Side-chain swaps in an antibody Fv directed at a bacterial cupin barrel protein

A site built from loops rich in acidic and polar side chains poses a chemical problem: these groups are well solvated, and a binder that covers them must make up for the water it displaces. The target here, a bacterial cupin 2 conserved barrel domain-containing protein, presented such a site to an antibody Fv. All structures and binding effects described below were predicted by computation, and none was measured.

Target sequence: MKIYRAKEAILQPREGYQLGILAEVQLSQDVSSVGFFRPQIPPRGKVGGHYHEEVVEFMFFPKKARIRCGSEIFDVAEGDIAVFHPGELHEVMAGDEGISPLVVKLPNNPKDKKAP

Starting Fv: VH: DVQLQESGPSLVKPSQTLSLTCSVTGDSISGNKWSWIRKFPGNRLEYMGYVRINGNAIYNPSLKSRISITRDTSKNQYYLDLNSVTTEDTATYYCANYSMSYWGQGTLVTVSA VL: DIVLTQSPATLSVTPGNSVSLSCRASQSVYPQLHWYQQKSHESPRLLIKFTRIKESGIPSRFSGSGSGTDFTLSINSVETEDFGMYFCQQSYNRLKTFGGGTKLEIK

Modelled complex:
């Protein structure tokens, strides 16, 4: 698992705007599709632990939350991206206000969600 | 329960094409990815390649000029063709799902004059 | 190609003792390293997937660990049914590769 911190983005000037570079993630699996998801996690709710056998999961956090990967807990801040590789057990824990992260799955395979 | 079973000849002459069938029961092949693996004398395992969900195949580069992996979704079968075989292709051939959690029983193919 | 090097090639053990089998990868593949058992005249059997996740029906005496390039299969209190070949396998990329195997045999 890797967390890309919004505050550590590499800033590059462009004509008329500034580009923030957060991450470059290499993919070694078949990518025949992409899925975009917005889970709505209620206050103090969580998405139960799961892992994927093939899917790489990207999660963008619009506000603070906590994530678990394996036995470790990590704080995430607004604008952060977490990347979960195949075999990594993960869950998301919302704070007092809930959260709706943007989730991107590569490939989009709904059957590839495994309980621990 | 997913089950896989290899079938085909046990003896192939050098320079000919080795052709094997994997019959799958307990799941549809059309929504999944399926592999071929072989085990040489001396216990060396080699991943040969797999057929993708779209029906196209990905091959081990060491075999790519000689290998073809195809499927027939109406028969729930997928196939291995290995062209221009030599005695070095003598091995036990296995079919398996992509994650290799289910394996066929294996079939010994001997390449001999 | 990702090369997996297993050691030792042969491991002799008295039933009831514990053993550890090593697999080293030529590059980082964690956690996408898996372990198989193959007994004589049988197909390979998946034991441990993704470094430490036991496949359904695998006895509790089997466990896996590792990180980066170094991986271990542990068997606590070896039973007579455990003798045979053990292979590691990586799925980090599409070209899956296997280690050369460790033969577990009775001492």
């Amino acid at each position: 698992m890797k967390i890309y911190r919004a505050k550590e983005a590499i800033l590059q000037p462009r004509e008329g705007y500034q580009l923030g570079i957060l991450a470059e993630v290499q993919l070694s699996q078949d990518v025949s599709s992409v899925g975009f998801f917005r889970p709505q996690i209620p206050p103090r709710g969580k998405v139960g632990g799961h892992y994927h056998e093939e899917v790489v999961e990207f999660m963008f956090f619009p506000k603070k939350a906590r994530i678990r990967c394996g036995s470790e807990i990590f704080d995430v801040a607004e604008g952060d991206i977490a990347v979960f590789h195949p075999g990594e057990l993960h869950e998301v824990m919302a704070g007092d206000e809930g959260i709706s992260p943007l989730v991107v799955k590569l490939p989009n395979n709904p059957k590839d969600k495994k309980a621990p | 329960d997913v089950q896989l079973q290899e079938s085909g000849p046990s003896l192939v002459k050098p320079s000919q094409t080795l052709s094997l069938t994997c019959s799958v029961t307990g799941d549809s092949i059309s929504g999944n990815k399926w592999s071929w693996i072989r085990k040489f004398p001396g216990n060396r395992l080699e991943y040969m390649g797999y057929v993708r969900i779209n029906g196209n195949a990905i091959y081990n580069p060491s075999l790519k000029s000689r290998i073809s992996i195809t499927r027939d979704t109406s028969k729930n079968q997928y196939y291995l063709d290995l062209n221009s075989v030599t005695t070095e292709d003598t091995a036990t051939y296995y079919c398996a799902n992509y994650s290799m959690s289910y394996w066929g029983q294996g079939t010994l193919v001997t390449v001999s004059a | 190609d990702i090369v997996l090097t297993q050691s030792p090639a042969t491991l002799s053990v008295t039933p009831g003792n514990s053993v550890s089998l090593s697999c080293r990868a030529s590059q980082s593949v964690y956690p996408q390293l898996h372990w198989y058992q193959q007994k004589s005249h049988e197909s390979p059997r998946l034991l441990i997937k993704f470094t430490r996740i036991k496949e359904s029906g695998i006895p509790s005496r089997f466990s896996g660990s590792g990180s980066g390039t170094d991986f271990t299969l542990s068997i606590n209190s070896v039973e007579t049914e455990d003798f045979g070949m053990y292979f590691c396998q990586q799925s980090y990329n599409r070209l899956k590769t296997f280690g050369g195997g460790t033969k577990l045999e009775i001492k």

Residues are numbered sequentially along each chain, not by an antibody convention. Binder residues carry VH or VL, and unprefixed residues belong to the target. Each mutant was made from and compared with the template, meaning the best design up to that point.

In the starting model, VH Lys33 formed salt bridges with Asp30 and Glu54. Asp30 also met VH Tyr50, VH Arg52 and VL Arg94, while VL Lys49 paired with Glu53. VL Pro31, Gln32 and Phe50 lay along the loop from Pro86 to Glu88, and VL Tyr92 made a backbone hydrogen bond with Ser28.

VH Y98T + S99Q with VL P31S + F50Y left computed binding essentially unchanged. VL Tyr50 kept the phenylalanine's contacts with Glu53, Pro86 and Gly87 and added a hydrogen bond to the Glu53 backbone. VL Ser31, however, only grazed Glu88, where proline had rested against both Gly87 and Glu88. In CDR-H3, VH Thr98 lost a faint contact with Asp30 and VH Gln99 gained one with Glu53. Small gains and losses may have cancelled, and the starting design remained the template.

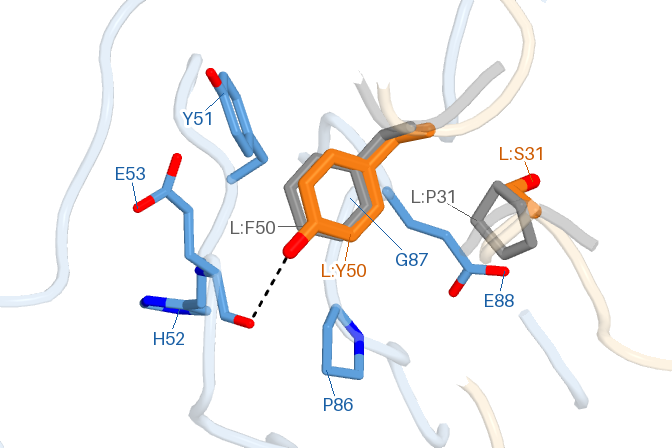
VL F50Y + P31S near Tyr51, Glu53 and Pro86 to Glu88, with old side chains in gray, new ones in orange and target residues in blue. The close-ups each come from a single predicted structure, whose polar contacts are dashed; only those that persist from model to model count as bonds in the text.

The mutant VH S99K with VL N93D was a better predicted binder. VH Ser99 had made no lasting contact, whereas the long, cationic lysine lay against Glu53 and formed a salt bridge with it. VL Asp93, in CDR-L3, sat more closely against Ser28, although VL Tyr92 lost its hydrogen bond there and VL Arg94 its salt bridge to Asp30. The new charge pair was the likeliest source of the gain, though it was not tested alone. This mutant became the template.

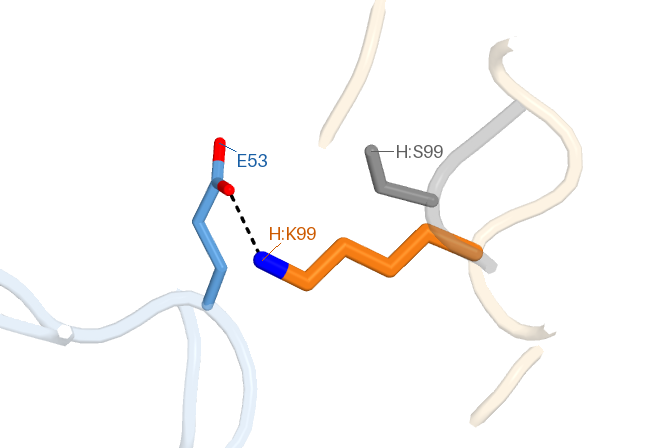
VH S99K beside Glu53.

Computed binding went down with VH S28D and VL Q32A. VH position 28, in CDR-H1, was out of contact before and after. Shortening VL Gln32 removed its contact with Pro86, while VL Tyr92 regained its hydrogen bond to Ser28. The lost contact may have mattered, as may the added negative charge near an acidic site, but the effects could not be separated. Neither swap was kept.

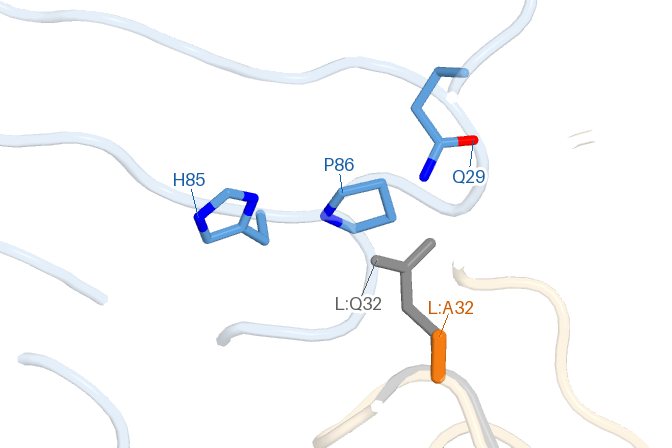
VL Q32A with Gln29, His85 and Pro86.

VH K33E with VL F50W + R94G gave a far poorer predicted binder, which could not be placed reliably on the target. In the template, VH Lys33 had bridged Asp30 and Glu54, VL Phe50 had covered Glu53, Pro86 and Gly87, and VL Arg94 had lain along Gln29 and Asp30. A glutamate between carboxylates would be expected to repel them, but the bulkier tryptophan or the missing arginine could also have contributed. The template was retained.

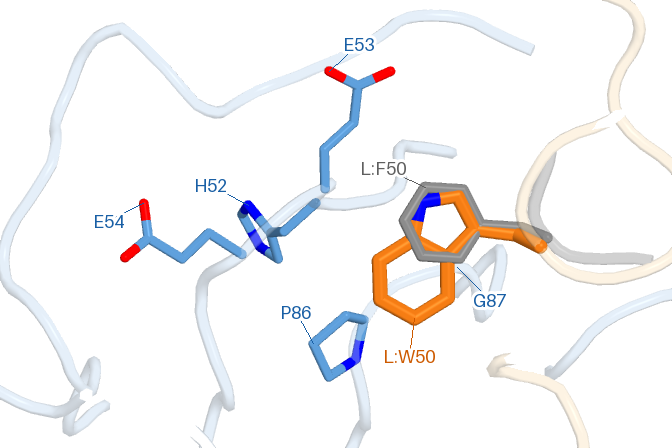
VL F50W, laid onto the template's pose, with His52 to Glu54, Pro86 and Gly87.

With VL P31A + D93N + L95I, computed binding went up. VL Ala31, in CDR-L1, kept contact with Gly87 but gave up Glu88. The restored VL Asn93 hydrogen-bonded to Ser28, VL Tyr92 recovered its backbone hydrogen bond, and VL Tyr30 settled against His85. VL position 95 stayed out of contact. A neutral amide may have suited this acidic neighborhood better than aspartate, although the credit could not be assigned. All three swaps entered the template.

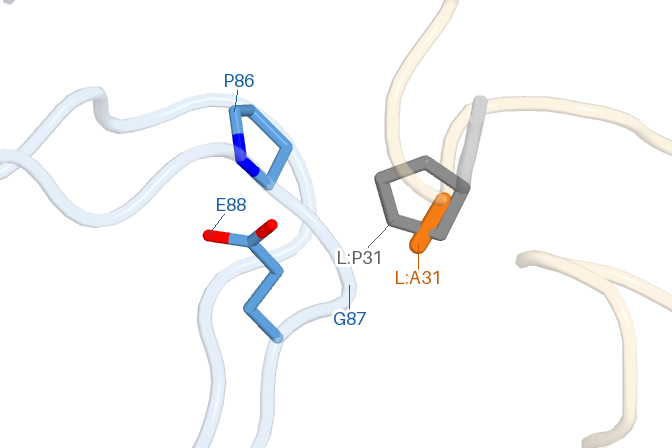
VL P31A beside Pro86, Gly87 and Glu88.

The pairing of VH K33L and VL A31L was a much poorer predicted binder, and no dependable complex emerged. Leucine could not reproduce the salt bridges from VH Lys33 to Asp30 and Glu54. At VL position 31, it may also have been too large for the space that alanine had occupied against Gly87. Both swaps were discarded.

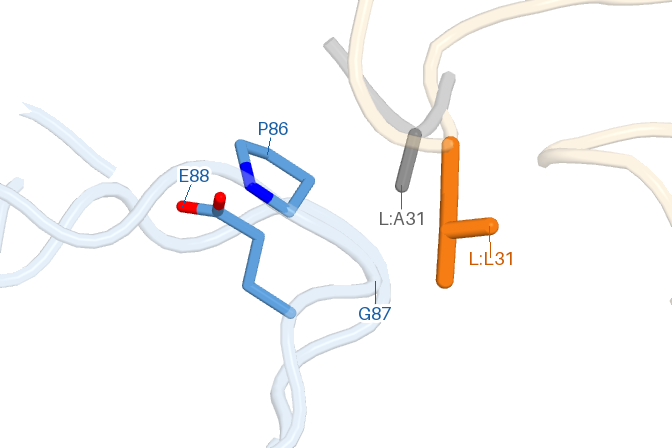
VL A31L with the loop from Pro86 to Glu88.

Computed binding fell steeply for VH K33E + K99R. VH Arg99 preserved the contact and salt bridge with Glu53, but VH Glu33 engaged neither Asp30 nor Glu54. VH Tyr50 also lost Asp30 and VL Gln32 lost a hydrogen bond to Gln29, and a regained salt bridge from VL Arg94 to Asp30 did not compensate. Because the arginine retained the lysine's pairing, the charge reversal at VH position 33 was the more probable cause. The template stood.

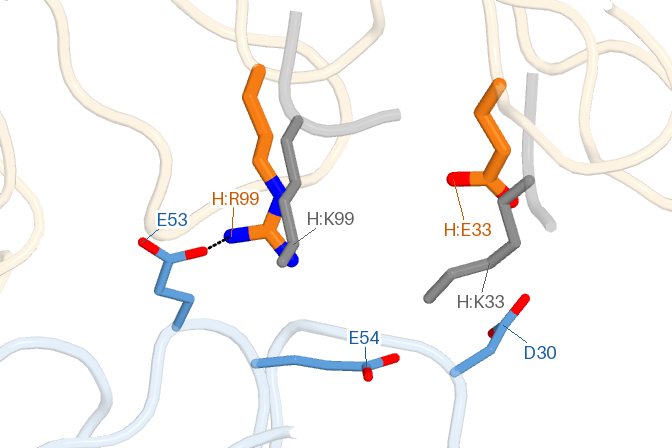
VH K33E + K99R with Asp30, Glu53 and Glu54.

VH K33R + R52S with VL Y30N was likewise a far poorer predicted binder. VH Arg33 paired with Glu54 but not Asp30, and VH Ser52, in CDR-H2, made no contact where arginine had bound Asp30. VL Asn30 still touched His85. Although VL Arg94 formed a salt bridge with Asp30, that carboxylate had lost its charged VH partners, which suggested that their placement mattered as well as their charge. The mutant was set aside.

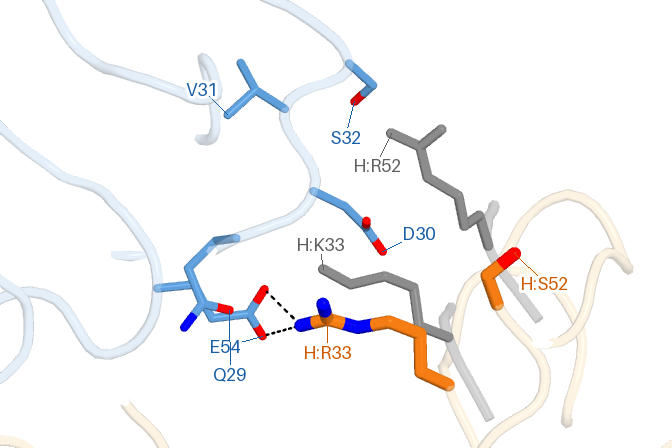
VH K33R + R52S with Gln29 to Ser32 and Glu54.

The combination of VH K33D and VL Y30V + Y92L + R94L sent computed binding sharply down and left the pose uncertain. It put an acid where lysine had met Asp30 and Glu54. It also replaced the tyrosine against His85 and the CDR-L3 residues running along Ser28 to Asp30 with aliphatic ones, presumably a poor match for so polar a surface. No single swap could be blamed, and none was kept.

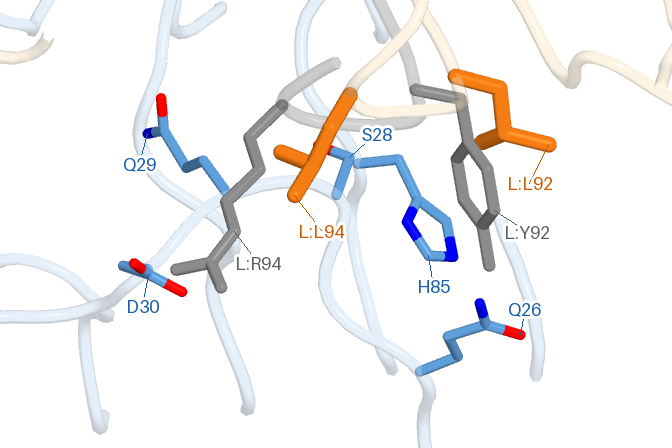
VL Y92L + R94L with Gln26, Ser28 to Asp30 and His85.

VH S30A with VL Q32A + T51V + I53R produced a better predicted binder. VL Arg53, in CDR-L2, lay against Tyr51 as isoleucine had, while VH Ala30 and VL Val51 made no contact. VL Ala32 gave up the hydrogen bond to Gln29 and only brushed Pro86, and VL Asn93 lost its bond to Ser28. In exchange, VL Ser91 made a backbone hydrogen bond with Gln29, and VH Lys99 now paired with Glu54 as well as Glu53. The gain may have come from this resettling or from added positive charge. VL Q32A had earlier appeared in a poorer predicted binder, so its effect seemed to depend on context. All four swaps passed into the template.

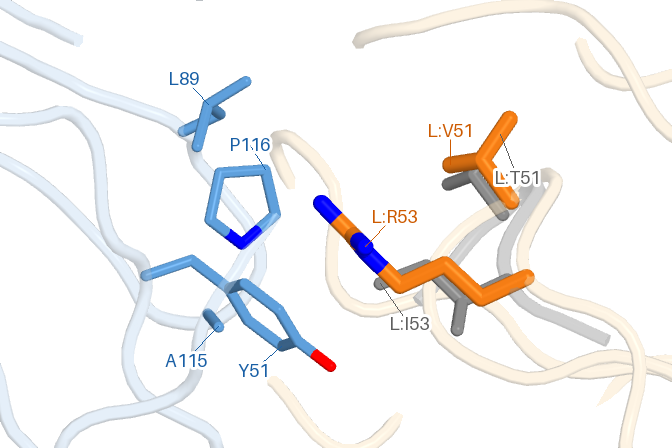
VL I53R + T51V with Tyr51, Leu89, Ala115 and Pro116.

Computed binding dropped a long way with VH Y50F + R52I. VH Tyr50 had hydrogen-bonded to Asp30, and VH Arg52 had bound both that carboxylate and the Val31 backbone. Neither replacement stayed in contact. Removing the hydroxyl and the guanidinium together probably left Asp30 short of polar partners, and the template was unchanged.

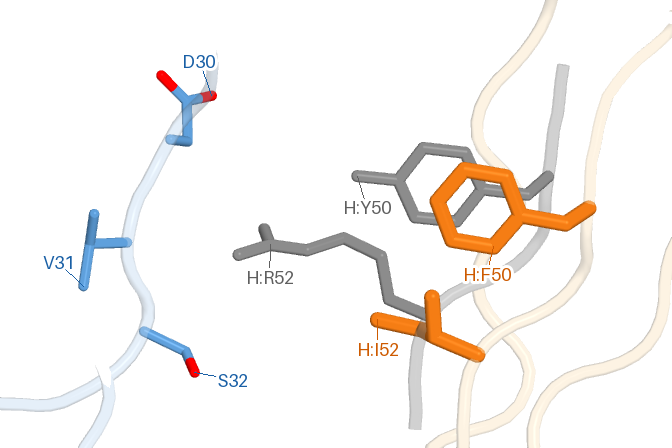
VH Y50F + R52I with Asp30, Val31 and Ser32.

VH R52K with VL N93Q made little difference to computed binding. VH Lys52 only skimmed Asp30, without the arginine's salt bridge or its bond to Val31, and VL Gln93 lightly touched Ser28 and Gln29. VH Lys99 lost its salt bridge to Glu54, while VL Arg94 gained one to Asp30. That pairing, and the retained positive charge, may have cushioned the losses. The mutant was not adopted.

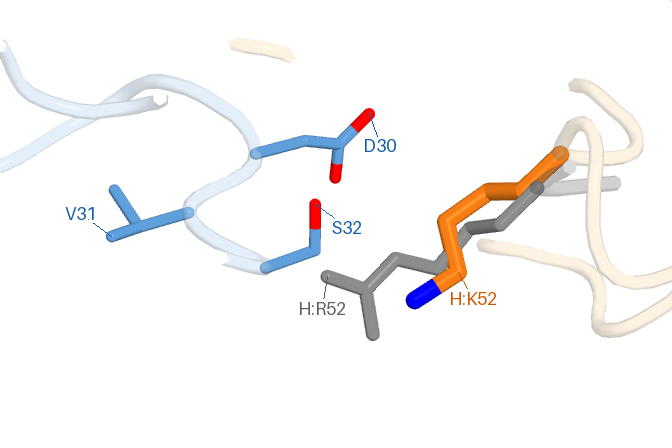
VH R52K with Asp30, Val31 and Ser32.

VL A32Y + R53E + S91Q + Y92N was a far poorer predicted binder, with no trustworthy placement on the target. Larger side chains at VL positions 32 and 91 may have crowded Pro86 and Gln29. Asparagine removed the ring that had rested on Ser28 and His85, and glutamate reversed the charge beside Tyr51. These explanations remained conjectural, and the swaps were dropped.

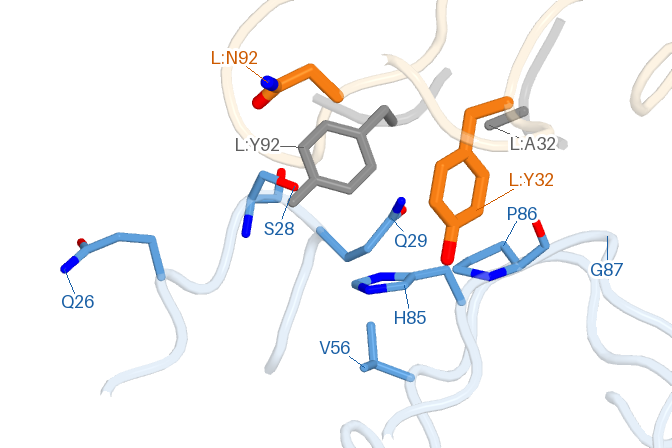
VL A32Y + Y92N, laid onto the template's pose, with Gln26, Ser28, Gln29 and His85 to Gly87.

For VH Y50V with VL R94K, computed binding went down. VH Val50 lost the tyrosine's hydrogen bond and contact with Asp30. VL Lys94 kept the main-chain bond to Ser28 and still touched Asp30, but no longer Gln29. The salt bridges from VH Lys33 to Asp30 and from VH Lys99 to Glu54 also disappeared, so the tyrosine may have helped organize the surrounding charge pairs. The template was kept.

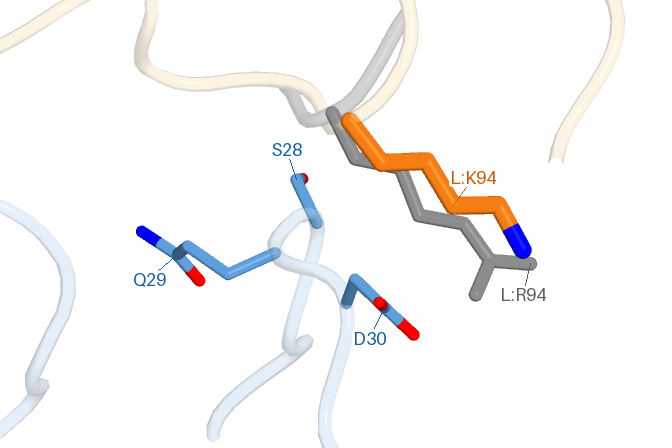
VL R94K with Ser28, Gln29 and Asp30.

VH R52L + K99R with VL A32E + R53I yielded a poorer predicted binder. VH Leu52 touched Asp30 but offered it no charge, and VH Arg99 paired with Glu53 while losing Glu54. VL Glu32 and Ile53 contacted Pro86 and Tyr51, respectively, and VL Arg94 gained a salt bridge to Asp30, but VL Ser91 lost its bond to Gln29. The lost pairings and reduced positive charge plausibly outweighed the gains, and the mutant was not carried forward.

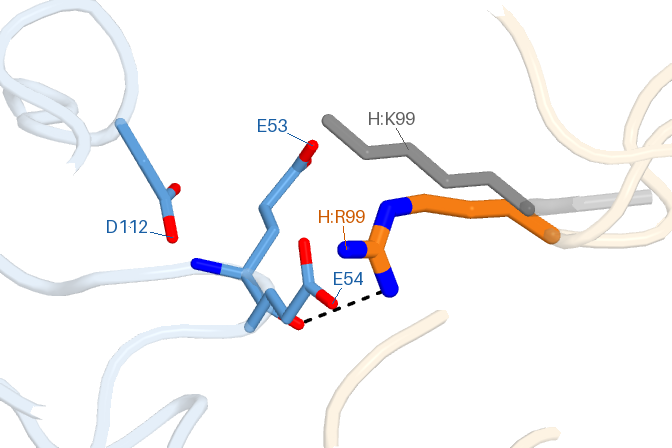
VH K99R with Glu53, Glu54 and Asp112.

The best design was therefore the template carrying VH S30A + S99K and VL P31A + Q32A + T51V + I53R + L95I. It was a far better predicted binder than the starting Fv, and its interface was modelled with confidence.

Best design: VH: DVQLQESGPSLVKPSQTLSLTCSVTGDSIAGNKWSWIRKFPGNRLEYMGYVRINGNAIYNPSLKSRISITRDTSKNQYYLDLNSVTTEDTATYYCANYKMSYWGQGTLVTVSA VL: DIVLTQSPATLSVTPGNSVSLSCRASQSVYAALHWYQQKSHESPRLLIKFVRRKESGIPSRFSGSGSGTDFTLSINSVETEDFGMYFCQQSYNRIKTFGGGTKLEIK

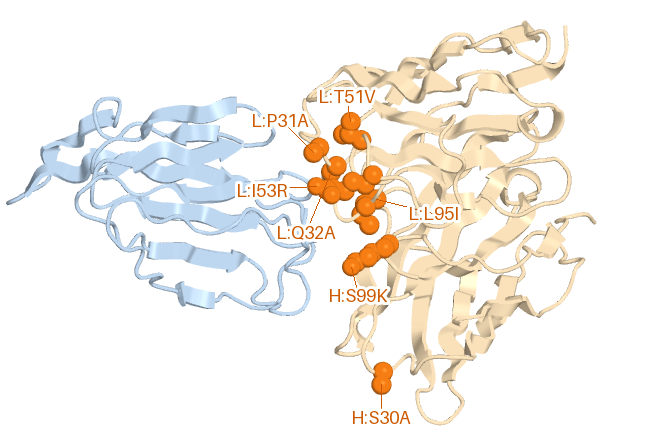
The whole final complex, with the target in pale blue, the binder in pale orange and side chains that differ from the start as orange spheres.

Overall, the predictions favored well-placed positive charges around Asp30, Glu53 and Glu54. Lysine was preferred at VH position 33, between Asp30 and Glu54, and at VH position 99, against Glu53 and Glu54, with VL Lys49 also pairing with Glu53. Asp30 was best served by the hydroxyl of VH Tyr50 and a basic residue at VH position 52. The favored VL surface had a small residue at position 31 against Gly87, phenylalanine or perhaps tyrosine at position 50 over Pro86 and Gly87, and Arg53 against Tyr51. VL Ser91, Tyr92 and Arg94 supplied backbone hydrogen bonds along Ser28 and Gln29. Since swaps always came in groups, these preferences remained inferences. The predictions argued against replacing VH Lys33, especially with an acid, against stripping polar partners from Asp30, and, less certainly, against adding bulk beside Pro86 and Gly87.